# Side-chain replacements in a minibinder against a VOC family protein

The target is a VOC family protein.

Target sequence: MTARAIALAPARDCGQGARVTTEPSIHPAPATPAPTTPAPTTPALRWQCVCFDSTDPRRIGSFWEQALGWRRTYDTDDEVVLEPPEGSREDGVSPDILFLRVPEQKSTKNRLHIDLRPTDQGAEVARLETLGAVRADVGQGDDQTWVVLADPDGNEFCVLRAFTDDELADG

Starting binder sequence: PPRAYMQKQYLMEQVTFEFEGKTYTADIIITLREGKVILIKLMIYDENGREVLIISFKFDEEGNVTVYIEEIKPR

All structures and binding effects described here are inferred by computation, and none has been observed experimentally.

## Round 1: Q to P at position 7

Carrying Q to P at position 7, the binder forms a stronger predicted interaction with the target than the starting design does. The loop glutamine only grazes target Q48 and C49, and proline grazes just Q48. The binder repositions, however, and its R33 gains a salt bridge to target D96. Proline restricts the backbone, so it may help by holding the loop in a useful shape. This variant becomes the template, the best design so far, on which further replacements are made.

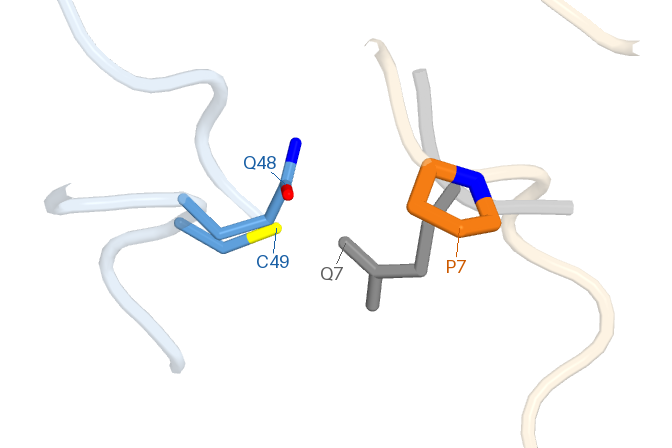
Q to P at binder position 7 near target Q48 and C49, with the old side chain gray, the new one orange and target residues blue. Dashes in these pictures mark polar contacts in a single prediction; only those that persist from model to model count as bonds in the text.

## Round 2: M to D at position 12 and K to Y at position 58

With M to D at position 12 and K to Y at position 58, predicted binding comes out stronger than for the template. In the binder's first strand, M12 merely brushes target R46, whereas aspartate forms a salt bridge with it.

In the fourth strand, K58 pairs with target D91 but also sits near the like charge of target R71. Tyrosine removes that repulsion, lies against target E86, G87 and D91, and hydrogen-bonds to D91 and the G87 backbone. As the binder resettles, its K8 picks up a salt bridge to D91. Both replacements make chemical sense, but their contributions cannot be separated, and both enter the template.

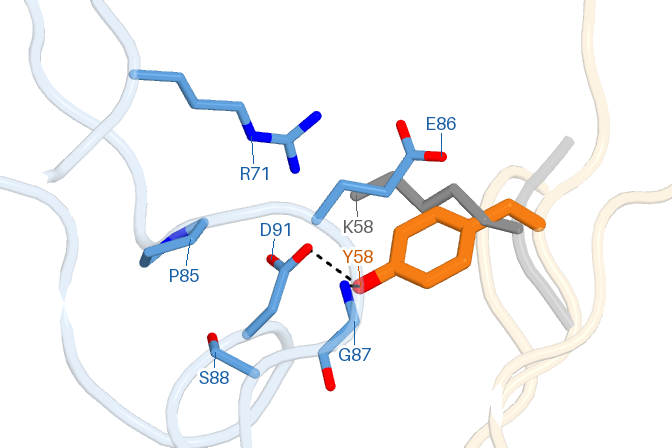
K to Y at position 58 near target R71, E86, G87 and D91, with the old binder laid onto the new pose.

## Round 3: K to H at position 41

We try K to H at position 41, and modelled binding drops sharply. From the third strand, K41 hydrogen-bonds to the backbone of target S88 and D91 and rests against V93. Histidine makes only glancing contact with this loop. Being shorter and mostly uncharged, it probably cannot stand in for an ammonium group reaching backbone carbonyls. The template keeps K41.

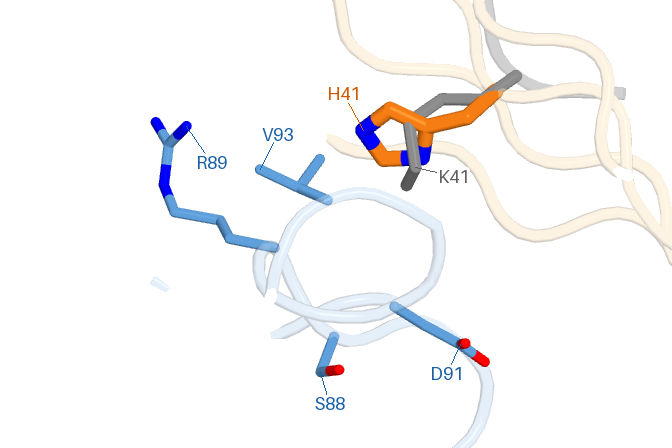
K to H at position 41 near target S88, R89, D91 and V93, with the old binder laid onto the new pose.

## Round 4: R to V at position 33 and Y to V at position 68

R to V at position 33 and Y to V at position 68, applied together, yield a much looser binder in the prediction. On the second strand, R33 loses its salt bridges to target E83 and D96. On the fifth, V68 touches target A5 and G87 but lacks the tyrosine's hydrogen bond and packing with E86. The shifted binder gains backbone hydrogen bonds to target I6 and L8, apparently too little to compensate. Either replacement could be responsible, and neither is kept.

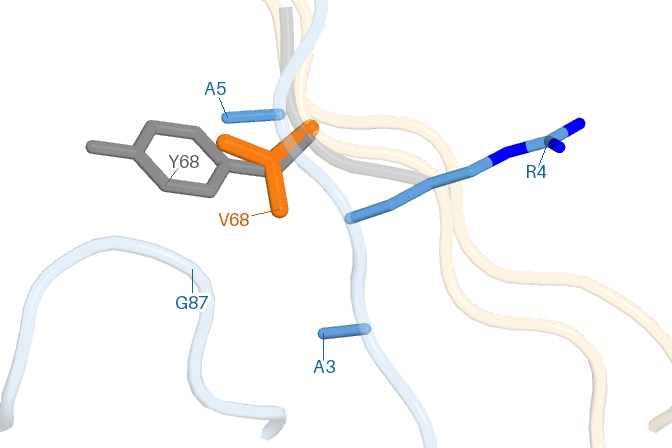
Y to V at position 68 near target A3, R4, A5 and G87, with the old binder laid onto the new pose.

## Round 5: R to K at position 3

If the binder takes on R to K at position 3, its engagement with the target will likely be preserved. The loop arginine leans on target E79 and L100, while lysine gives up that packing and makes a backbone hydrogen bond to E79. The exchange seems roughly even, and R3 stays.

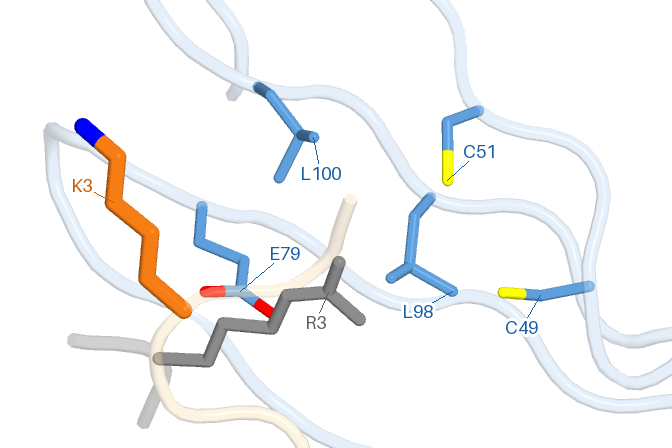
R to K at position 3 near target E79, L98 and L100.

## Round 6: Y to L at position 5

The short version for Y to L at position 5 is that binding likely stays the same. In the N-terminal loop, Y5 contacts target V81 and L98 and hydrogen-bonds to D96 and, through its backbone, E79. Leucine settles against target Y74 instead. Binder P2 takes over from R3 at target L100, while the salt bridges from binder K8 to target D91 and binder R33 to target D96 lapse. The loop seems to have more than one workable arrangement. Y5 is retained.

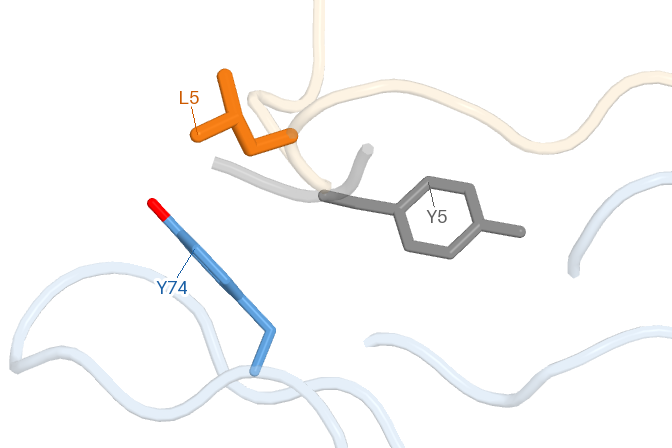
Y to L at position 5 near target Y74, with the old binder laid onto the new pose.

## Round 7: K to G at position 8

Carrying K to G at position 8, the binder forms a far weaker predicted interaction than the template. This loop lysine forms salt bridges with target E83, D91 and D96, and its backbone hydrogen-bonds to Q48. Glycine leaves only a faint touch on Q48, and binder D12 also loses target R46. The acidic cluster probably needs its positive partner, though glycine may loosen the loop as well. K8 stays.

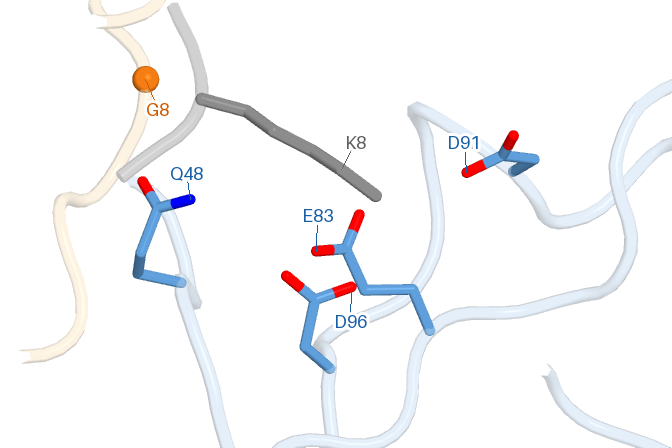
K to G at position 8 near target Q48, E83, D91 and D96.

## Round 8: K to E at position 41 and E to I at position 70

With K to E at position 41 and E to I at position 70, predicted binding comes out far weaker than for the template. The variant cannot be placed reliably on the target, so its contacts are unknown. Glutamate would put negative charge where K41 meets the backbone of target S88 and D91, and isoleucine cannot keep the salt bridge from fifth-strand E70 to target R89. Round 3 makes position 41 a suspect without clearing position 70. Both replacements are dropped.

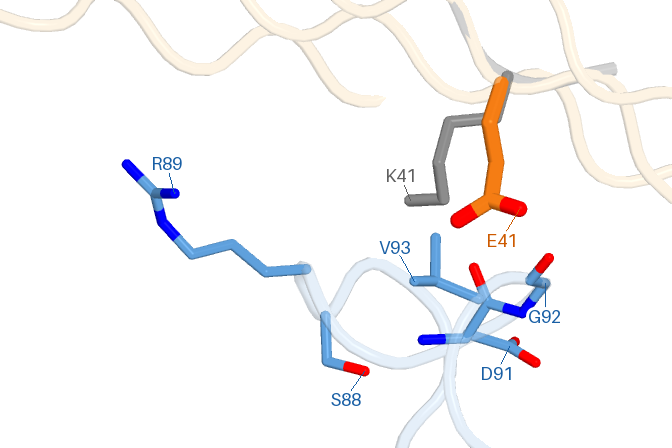
K to E at position 41 near target S88, D91 and V93, with the variant laid onto the earlier design's pose.

## Round 9: Y to F at position 5

We try Y to F at position 5, and modelled binding holds steady. Phenylalanine lies against target Y74 and V81, without the tyrosine's hydrogen bonds to E79 and D96, and binder P1 reaches target L100. Taken with the leucine result, this suggests that a sizeable hydrophobic side chain suffices here and the hydroxyl is dispensable. The template is unchanged.

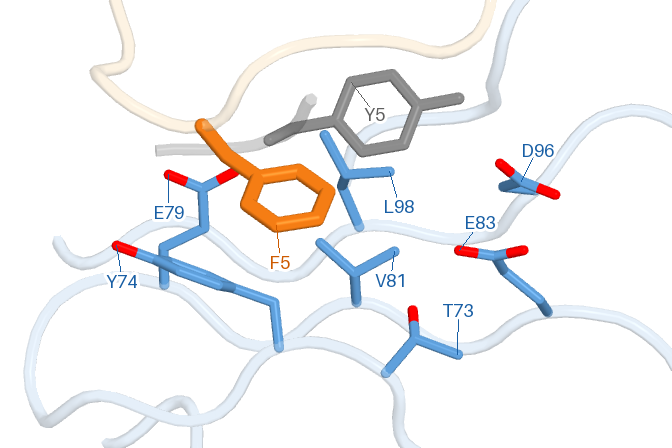
Y to F at position 5 near target Y74, E79, V81 and D96.

## Round 10: K to Q at position 41

K to Q at position 41, applied alone, yields a much looser binder in the prediction. Glutamine still hydrogen-bonds to the target backbone, at S88 and G92, but the contacts with D91 and V93 go, and binder Y10 leaves target G92. Hydrogen bonding alone therefore seems insufficient. Lysine's positive charge and reach, which histidine and glutamate also lack, are the likelier requirement, and K41 remains.

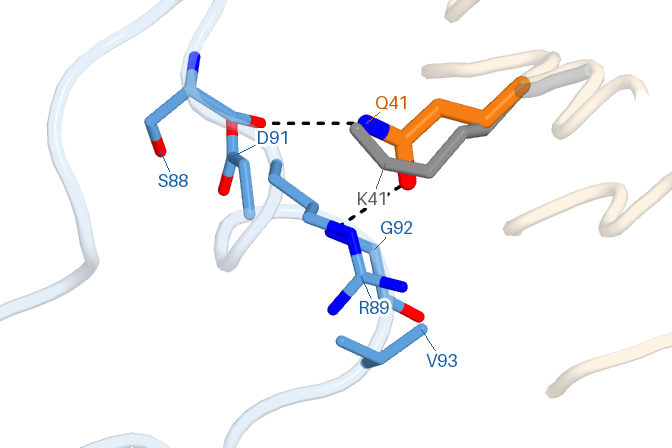
K to Q at position 41 near target S88, D91, G92 and V93, with the old binder laid onto the new pose.

## Round 11: R to E at position 50

If the binder takes on R to E at position 50, its engagement with the target will likely be unchanged. Neither side chain at this loop position makes lasting contact with the target, which may be why a charge reversal is tolerated. Binder R75 comes to touch target G171, with no apparent benefit. The replacement is not adopted.

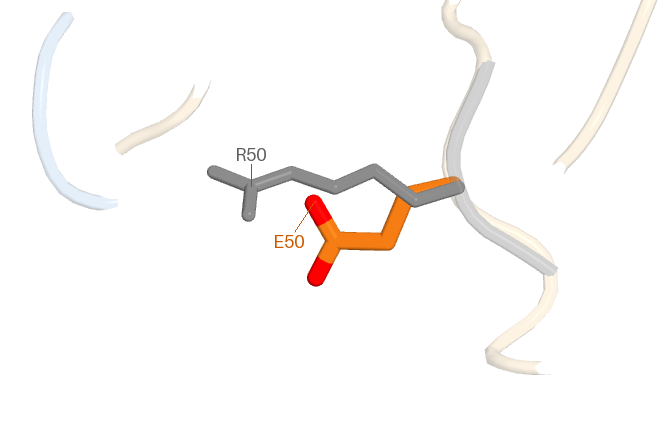
R to E at position 50, with the old binder laid onto the new pose and no target residue near enough to draw.

## Round 12: A to G at position 4

For A to G at position 4, the short version is likely better binding. Glycine gives up the alanine's contact with target Y74 but keeps the backbone hydrogen bond to E79. Its neighbors engage more closely: binder P2 meets target L98, and binder R3 hydrogen-bonds to target E79 and the R101 backbone. Removing the methyl group may give the loop the room or flexibility to settle there. The salt bridges from binder K8 to target D91 and binder R33 to target D96 are lost along the way. G4 joins the template.

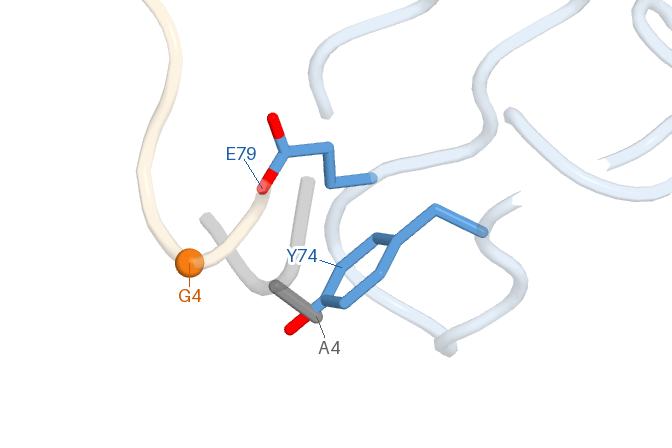
A to G at position 4 near target Y74 and E79, with the old binder laid onto the new pose.

## Round 13: T to V at position 31

Carrying T to V at position 31, the binder forms a predicted interaction that matches the template's. Both of these similarly shaped side chains just skim target G92 from the second strand, so the hydroxyl seems to add little. Elsewhere, binder Y5 trades target Y74 and E83 for Q48 and C49. T31 stays.

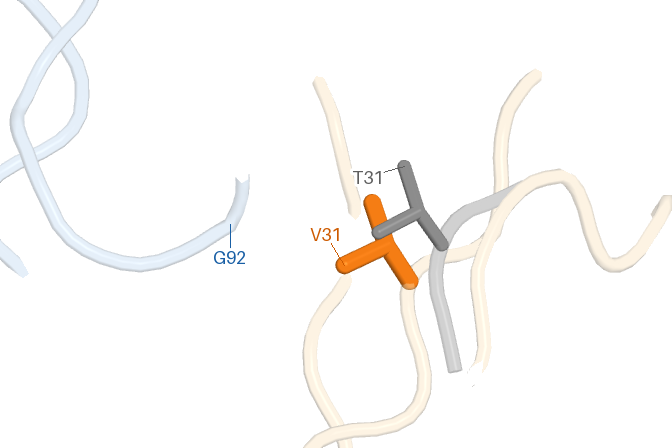
T to V at position 31 near target G92.

## Round 14: L to K at position 32

With L to K at position 32, predicted binding comes out about equal to the template's. Neither residue at this second-strand position engages the target, so the added charge presumably has no partner there. L32 is kept.

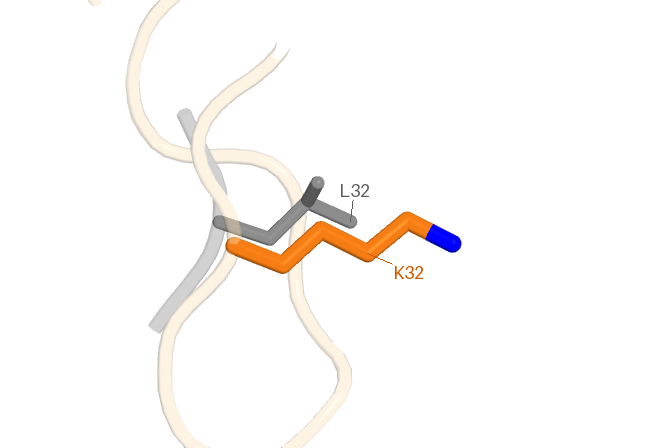
L to K at position 32, with no target residue near enough to draw.

## Round 15: L to F at position 42

We try L to F at position 42, and modelled binding stays level. Although this position adjoins binder K41, neighboring side chains in a strand point opposite ways, and neither leucine nor phenylalanine holds a target contact. A new touch between binder I29 and target G92 brings no evident gain. The template keeps L42.

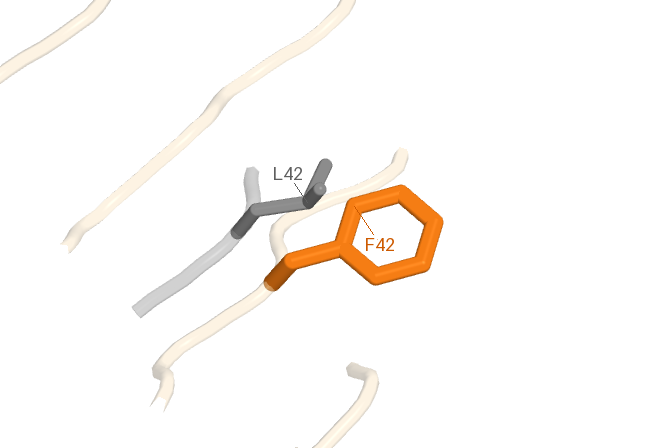
L to F at position 42, with no target residue near enough to draw.

## Round 16: R to N at position 33 and V to M at position 67

R to N at position 33 and V to M at position 67, applied together, yield a predicted binder equivalent to the template. Asparagine loses the salt bridge to target E83, and binder K8 loses its own to D96. On the fifth strand, methionine keeps the valine's backbone hydrogen bond to target I6 and its contact with L8, and adds packing against I6.

A gain may be offsetting a loss. Alternatively, R33 may be dispensable, which would point to the loss of binder Y68 in round 4, though the templates differ. Neither replacement is carried forward.

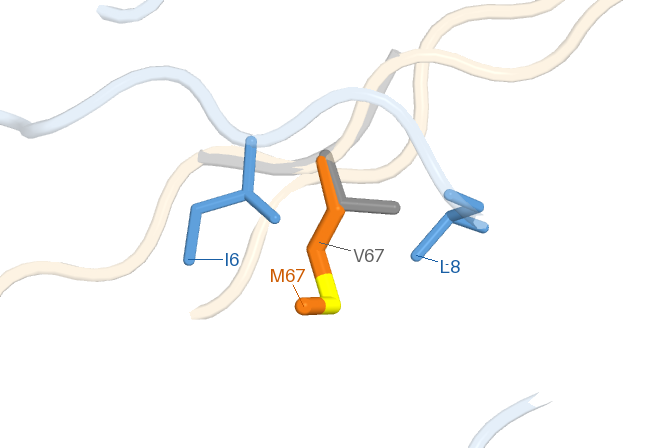
V to M at position 67 near target I6 and L8.

## Round 17: E to L at position 51

If the binder takes on E to L at position 51, its engagement with the target will likely be maintained. The loop glutamate forms a salt bridge with target R89, whereas leucine finds no stable partner. The bridge apparently contributes little, as is common for solvent-exposed ion pairs. E51 stays.

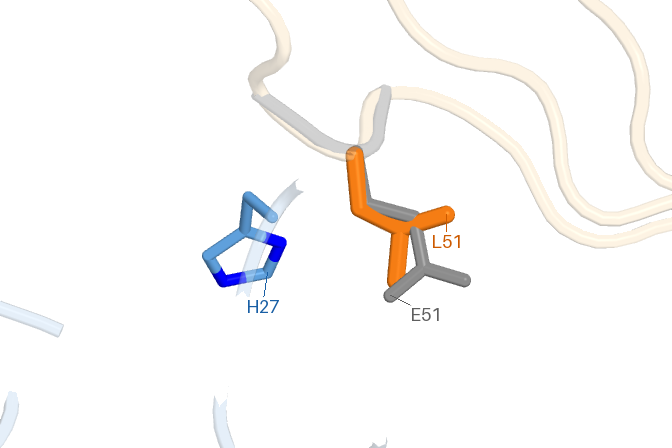
E to L at position 51 with target H27, the old binder laid onto the new pose.

## The final design and what the target wants

The best design is the template from round 12, which carries G4, P7, D12 and Y58. It is predicted to bind far better than the starting design, with a confidently modelled interface.

Final binder sequence: PPRGYMPKQYLDEQVTFEFEGKTYTADIIITLREGKVILIKLMIYDENGREVLIISFYFDEEGNVTVYIEEIKPR

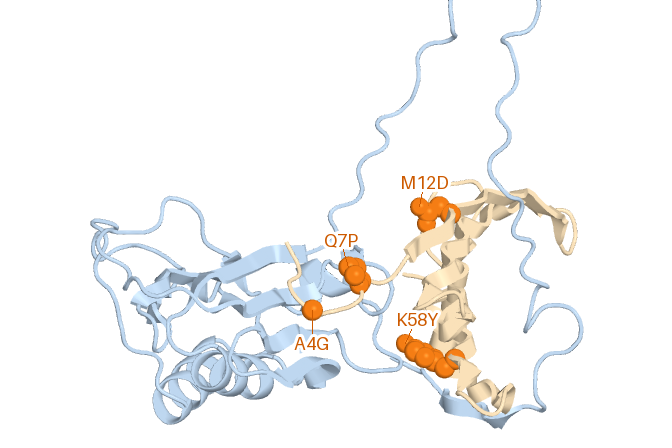
The whole final complex, with the target pale blue, the binder pale orange and the side chains that differ from the start as orange spheres.

Above all, the predictions favor lysine at binder positions 8 and 41. K8 meets the acidic target residues E83 and D96, while K41 reaches the backbone of target S88 and D91. They argue against glycine at 8, against histidine, glutamine and probably glutamate at 41, and against valines at 33 and 68 together.

Along the target's E86 to D91 loop, they favor tyrosine at binder position 58 for packing and hydrogen bonding, though it was tested only together with aspartate at 12, opposite target R46. Binder Y68 contacts the same loop and is prudent to keep. In the binder's N-terminal loop, they favor glycine at 4 and proline at 7, probably for backbone shape, and accept tyrosine, phenylalanine or leucine at 5.

The final model also pairs the backbones of binder V65, V67 and I69 with target L8, I6 and R4, so strand-compatible residues seem sensible there. The replacements tried at binder positions 3, 31, 32, 42, 50 and 51 leave predicted binding about the same, making these the likeliest places to tolerate variation.